This site on a DUF167 family protein from Pedomonas poses a mixed chemical problem. Its strands expose backbone groups that need hydrogen-bond partners, while its leucines lie among arginines and acidic residues, so a binder has to cover greasy surface without stranding a charge. The binder here is a nanobody, numbered sequentially along its chain. Every structure and binding outcome below is computed, and nothing has been measured.

Target sequence: MNAAAPRSEAGLRVSVRVTPKGGRDAITGASRDEAGQCRLTLKVSAPPAEGAANAAVVALIAKTFQVSKSRVSMLRGDTAREKLLLIEGDMKALEDRFAELERSSS

Starting nanobody: QVQLVETGGGLVQAGGSLRLSCAASGRTSSIEAMAWFRQAPGTEREFVALIWWSGDTNYADSVKGRFVISRDNDKNMAYLQMNSLKSEDTAIYYCGALTAGGVSSTGPSRLYIYWGQGTQVTVSS

Modelled complex:
Amino acid sequence: MNAAAPRSEAGLRVSVRVTPKGGRDAITGASRDEAGQCRLTLKVSAPPAEGAANAAVVALIAKTFQVSKSRVSMLRGDTAREKLLLIEGDMKALEDRFAELERSSS
Amino acid sequence: QVQLVETGGGLVQAGGSLRLSCAASGRTSSIEAMAWFRQAPGTEREFVALIWWSGDTNYADSVKGRFVISRDNDKNMAYLQMNSLKSEDTAIYYCGALTAGGVSSTGPSRLYIYWGQGTQVTVSS
């Protein structure tokens, strides 16, 4: 009888390109593609062993957007250099942070 | 809007199997992907598995090789087959529907996620 109220949240979808041989983990670029999709380029020093690079990517993104690692989900590209991530959080804060990165990259 | 209802949770012994189902209703044509997340007591909700409308899938490392996500697009259903269950799989499992067109009018980088109420899975030793 007690039907659940709809529950909804918003998140930032970000495409990332990863360079595994990067020395220090870092965001190396931010832009939007032709459709307006947020894109990041980044490098991680973690070895290419299964999962290690992905964990480093998640940690770097979480730190960059000031969210816990559990708020970062890899939606696509688990074994690829091109990955699609979901970042859950305050959308205003997330979008503002991406805009800051975008400005720093030009 | 999209409404989601999970079923199929329960108590199962370690090594056993369980199949979760998620039925979507409402504006289902806007759904790009269906996903499962889980939350154990004292932890934050974590990603488990996702299936895109195209059929492409992705899994958390902790469940790869043990869990299989699938969907029936005609029935707006998603399923999670959970095999070789471990005590650490104990959690409330939430079905999620990822839409680009939920409440967002600001562009392609915002996803709107609709959640079900969850179904408990308990794995005993």

At the start, the nanobody's CDR3 pairs its backbone with the target's R7, E9, G11 and R13, CDR2 gathers around the target's L75, and the framework adds salt bridges. Each trial mutates the nanobody and is compared with the parent, the best design so far.

## Trial 1: A100L, L111V

A100L with L111V, both in CDR3, leaves predicted binding about the same. Position 100 has no steady target contact either way. The shorter V111 gives up the target's L86 but keeps its backbone hydrogen bond to G11 and its packing on R13. The parent stays.

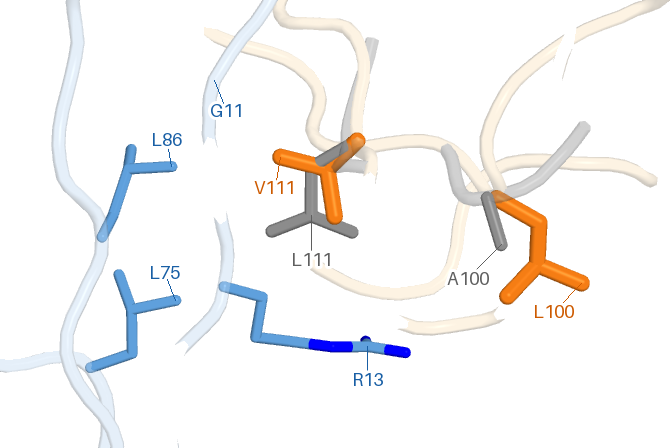
L111V and A100L near target G11, R13 and L86, with old side chains gray, new ones orange and target residues blue. Dashes in these pictures mark polar contacts in a single prediction; only those that persist from model to model count as bonds in the text.

## Trial 2: P108V, L111V

P108V with L111V is predicted to bind more tightly. P108 lay against the target's G36, whereas V108 packs on C38 and E95. The binder's T106 and G107 gain backbone hydrogen bonds to the target's R32, though S109 loses its bonds to R13 and C38. Removing proline's ring may let the loop resettle, but P108V is never tested alone. This becomes the parent.

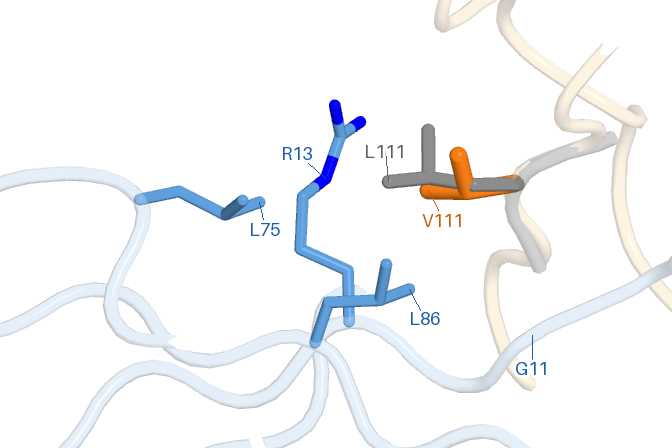
L111V with target G11, R13, L75 and L86.

## Trial 3: N58H, I113R

N58H with I113R ranks far lower, and no reliable complex is predicted. In the parent, CDR2's N58 hydrogen-bonds to the target's M74 backbone, and CDR3's I113 packs on L86 and E88. A bulkier ring or a charge against leucine could each be disruptive. Both are dropped.

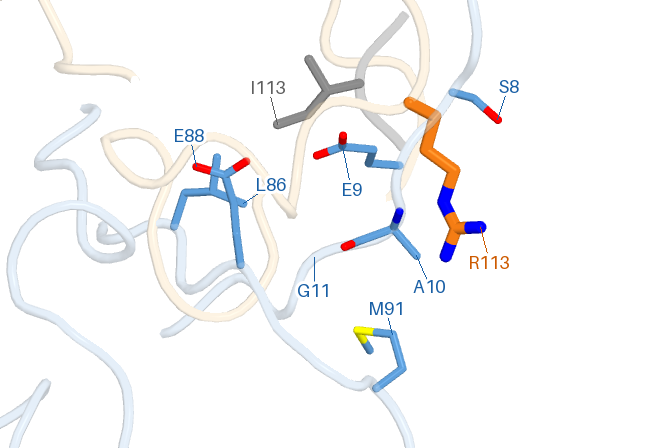
I113R laid onto the parent's pose, near target E9, L86 and E88.

## Trial 4: S109V

S109V is predicted to be harmless, with no clear gain. Valine keeps the backbone hydrogen bond to the target's G36 and adds packing on Q37. That bond needs no serine hydroxyl, which may explain the tolerance. The parent keeps serine.

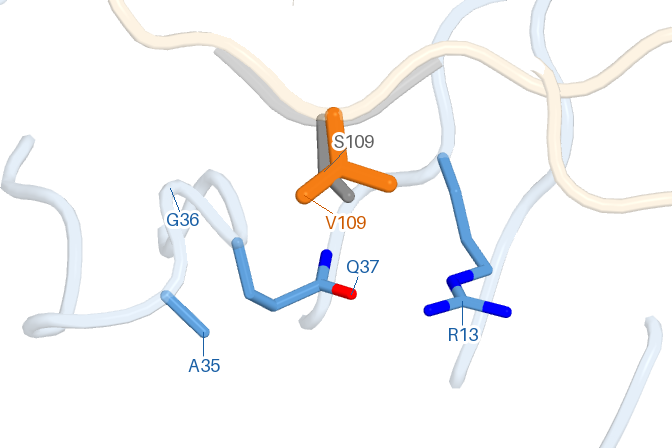
S109V beside target G36 and Q37.

## Trial 5: S104T, V108H

The predicted effect of S104T with V108H is strongly negative. The binder's S104 hydrogen-bonded to the target's E95, which threonine only grazes. Histidine at 108 leaves the target's C38 for R32, perhaps too large or polar for valine's spot. Neither is kept.

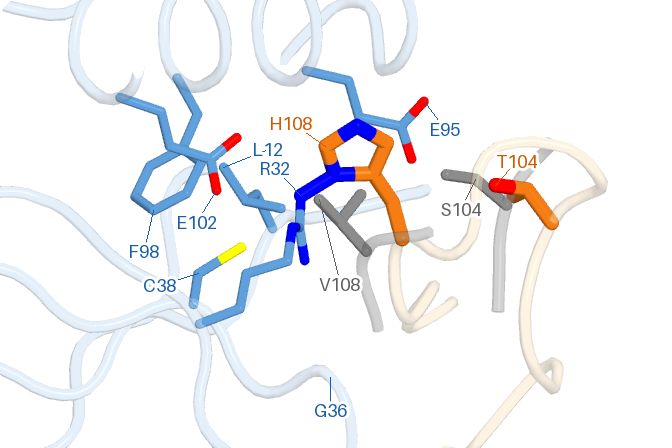
V108H and S104T around target R32, C38 and E95.

## Trial 6: G107K, R110S

G107K with R110S ranks far lower and yields no dependable binding geometry. The parent's G107 bonds through its backbone to the target's R32, while R110 packs on M91 and forms a salt bridge with E95. Serine can replace neither role, and lysine may strain the loop. Both are discarded.

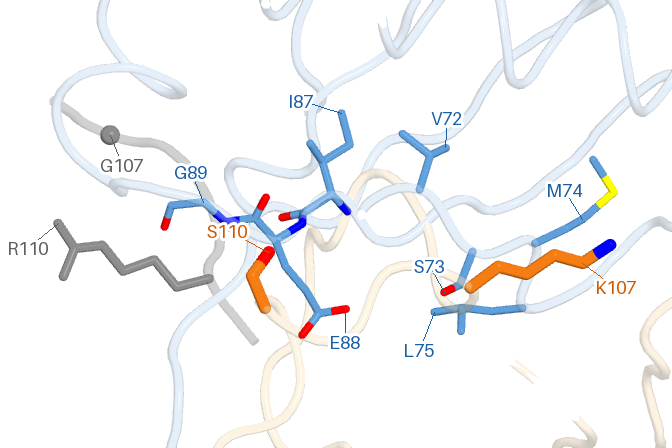
R110S and G107K laid onto the parent's pose, with target residues including S73, M74, L75 and E88.

## Trial 7: N58T, T106S

N58T with T106S ranks level with the parent, which stays. Threonine at 58 shifts its hydrogen bond from the target's M74 backbone to that of L75. Serine at 106 retains the bonds to the target's R32 and E95. Small polar residues seem interchangeable here.

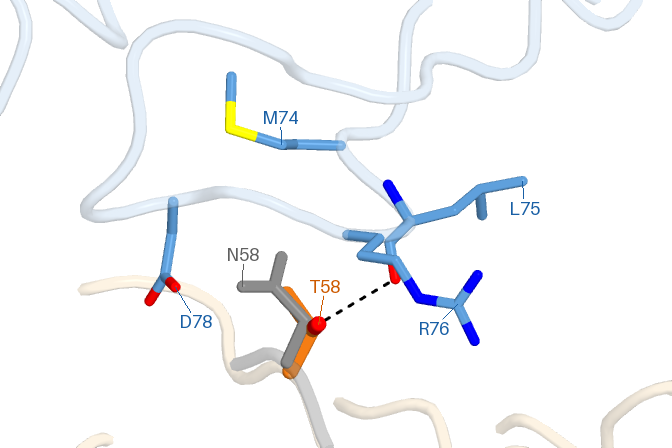
N58T beside target M74 and L75.

## Trial 8: T106G, S109Y

T106G with S109Y makes little difference to predicted binding. Glycine loses the hydrogen bond to the target's E95 but keeps the backbone bond to R32. Tyrosine still bonds to the target's G36 and adds packing on R13. These changes may be minor or may cancel, and neither is kept.

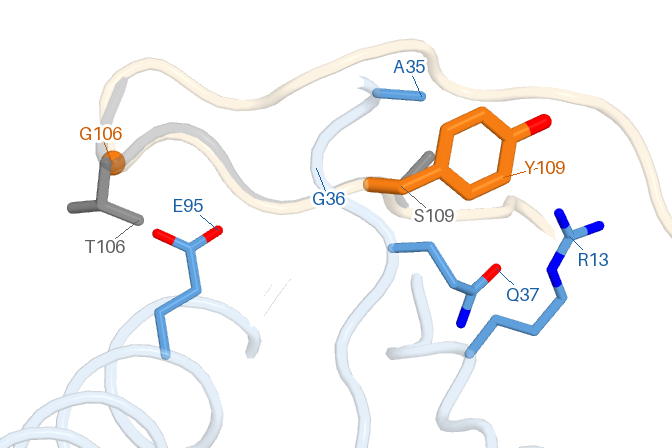
S109Y and T106G with target R13, G36 and E95.

## Trial 9: W53R, S54D

W53R with S54D, in CDR2, is predicted to boost binding. Neither old residue touched the target steadily, and R53 does not either. D54 only brushes the target's R76, but the binder's D56 now forms a salt bridge with it. A more acidic patch facing that arginine is a plausible cause, though the mutations are not separated. The pair joins the parent.

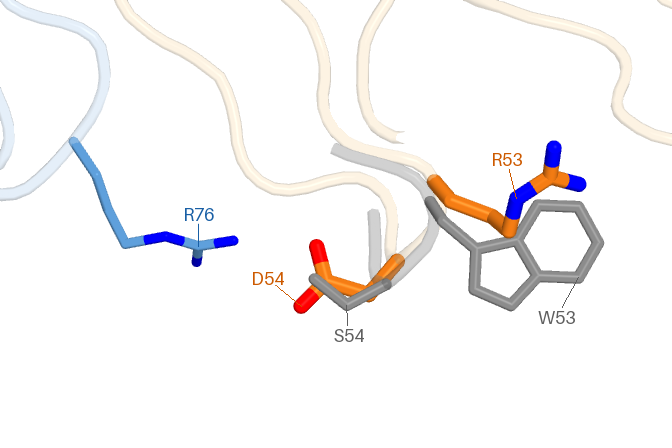
S54D and W53R with target R76.

## Trial 10: V103F, S109H

V103F with S109H is predicted to bind more weakly. Phenylalanine, like valine, only skims the target near A35. Histidine keeps the backbone bond to the target's G36 but loses the packing there. Since position 109 accepted tyrosine, bulk there is an unlikely explanation on its own. The parent stays.

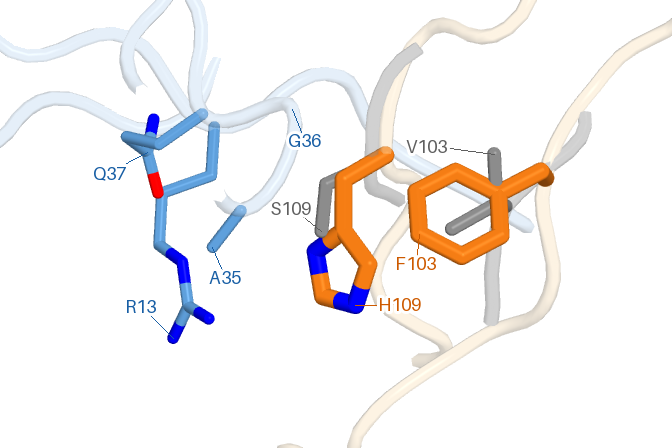
S109H and V103F near target A35 and G36.

## Trial 11: Y112K

Y112K is predicted to be helpful. Tyrosine packed on the target's A10, while lysine lies against S8. A positive charge may suit the neighborhood of the target's E9, but no salt bridge appears, so the contacts do not really explain the gain. K112 is carried forward.

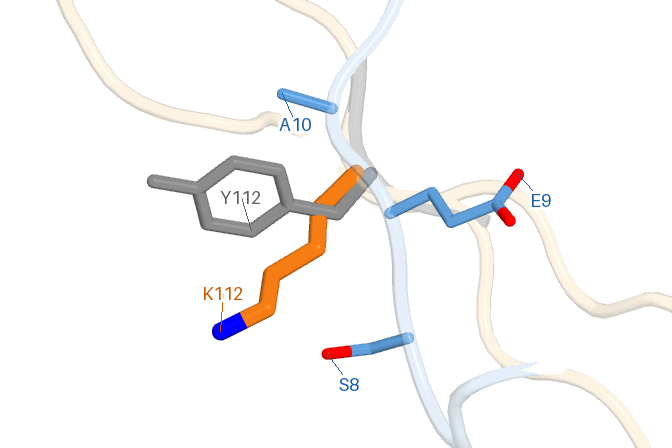
Y112K beside target S8, E9 and A10.

## Trial 12: L98M, I113L

L98M with I113L leaves the ranking essentially unchanged. Methionine covers the target's L75 as leucine did. L113 keeps the target's E9 backbone bond and L86 packing and adds S8, A10 and E88, while the framework loses salt bridges to R71 and E9. Similar hydrophobes appear acceptable, but neither is adopted.

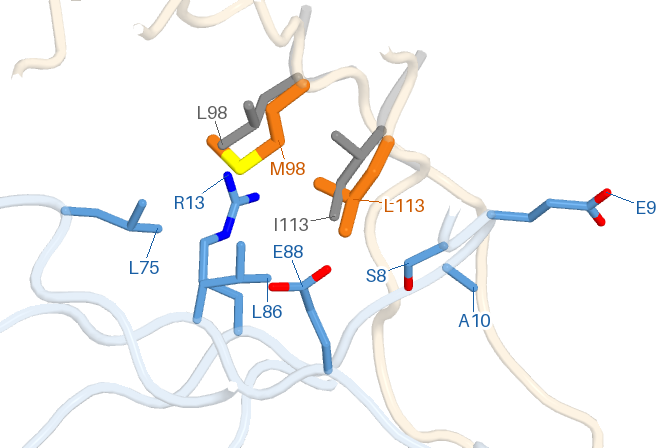
I113L and L98M with target residues including E9, L75 and L86.

## Trial 13: I113N

I113N is predicted to diminish binding sharply. Asparagine preserves the backbone bond to the target's E9 and adds a hydrogen bond to E88, but no longer packs on L86. The binder's E44 and W115 also lose polar contacts. The new bond apparently cannot repay the lost hydrophobic cover, so isoleucine stays.

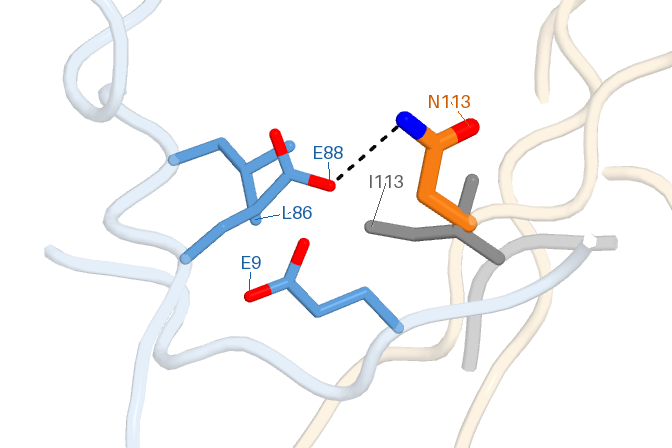
I113N with target E9, L86 and E88.

## Trial 14: L50S, G107R

L50S with G107R ranks lower. Serine trades packing on the target's L75 for a hydrogen bond to its backbone. With arginine at 107, the binder's backbone bonds to the target's R32 and G36 disappear. Either loss could outweigh a new salt bridge from the binder's D54 to R76. Both mutations are dropped.

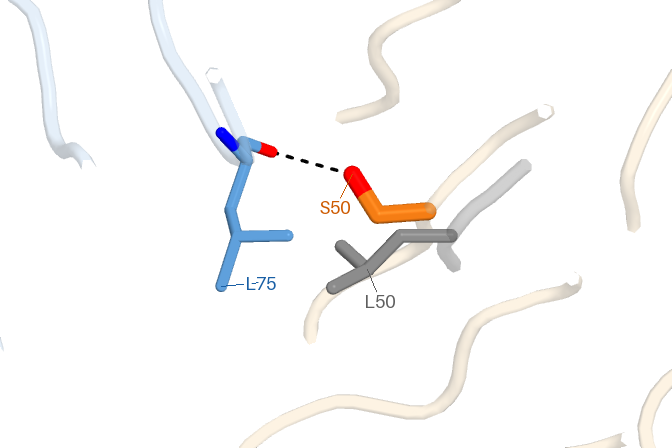
L50S beside target L75.

## Trial 15: D54V, R110K

The predicted effect of D54V with R110K is negative. Valine removes an acid near the target's R76, and the binder's D56 loses its salt bridge there. Lysine still packs on the target's M91 but misses the salt bridge to E95, perhaps through shorter reach. With both bridges gone, the blame cannot be divided. The parent stays.

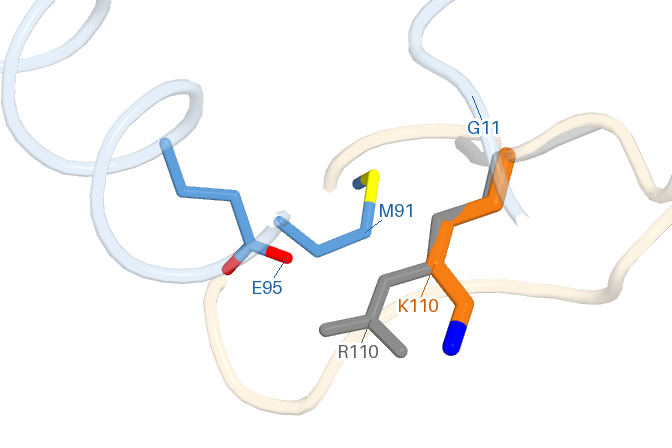
R110K with target G11, M91 and E95.

## Trial 16: S109E, I113L

S109E with I113L is predicted to be harmful. Glutamate gains a salt bridge to the target's R13, but L113 this time misses L86, and the binder's L98 leaves L75. Leucine was tolerated in trial 12, so glutamate or the combination may be unsettling the packing. Neither is kept.

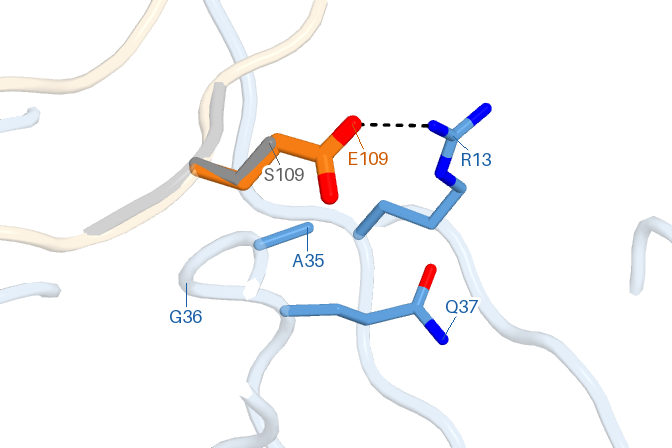
S109E near target R13 and G36.

## Trial 17: W52E, I113Y

W52E with I113Y ranks far lower, with no trustworthy complex to inspect. The parent's W52 hydrogen-bonds to the target's L75 backbone and packs on L75, R76 and L84, a surface glutamate is unlikely to cover. Tyrosine may also be too large against the target's L86. Both are discarded.

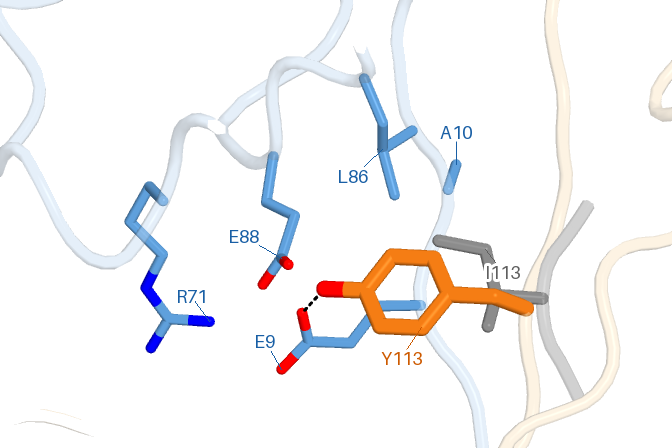
I113Y near target E9, L86 and E88.

## What this target wants

The best design comes from trial 11 and carries W53R, S54D, P108V, L111V and Y112K. It ranks far higher than the start, with a confidently predicted interface.

Final nanobody: QVQLVETGGGLVQAGGSLRLSCAASGRTSSIEAMAWFRQAPGTEREFVALIWRDGDTNYADSVKGRFVISRDNDKNMAYLQMNSLKSEDTAIYYCGALTAGGVSSTGVSRVKIYWGQGTQVTVSS

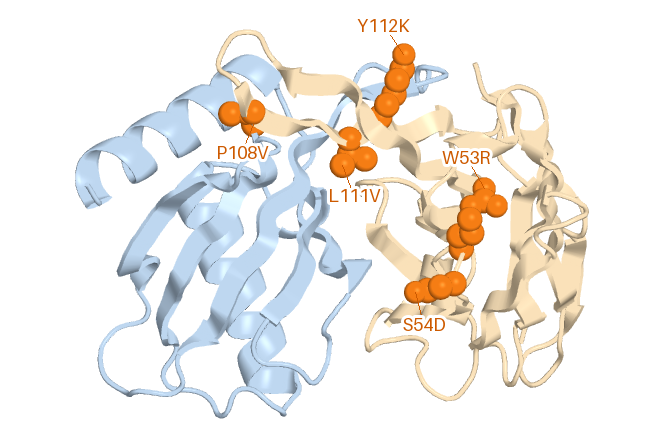
The final complex, target pale blue and nanobody pale orange, with mutated side chains as orange spheres.

The predictions favor a CDR3 whose residues 111, 113 and 115 pair their backbone with the target's G11, E9 and R7, and whose 106, 107 and 109 hold the target's R32 and G36. The binder's position 113 wants an aliphatic side chain on the target's L86. Around the target's L75, the favored designs keep the binder's L50, W52, a hydrophobe at 98 and a small polar residue at 58.

They also favor, on the binder, valine at 108, glycine at 107, lysine at 112, arginine at 110 for the target's E95, and acids at 54 and 56 facing R76. Except for 112 and 113, these preferences rest on paired mutations or contacts alone. The binder's 106 and 109 are more forgiving, though variants with histidine or glutamate at 109 rank lower. The main things to avoid are long basic residues at 107 and trading hydrophobic packing for an extra hydrogen bond or salt bridge.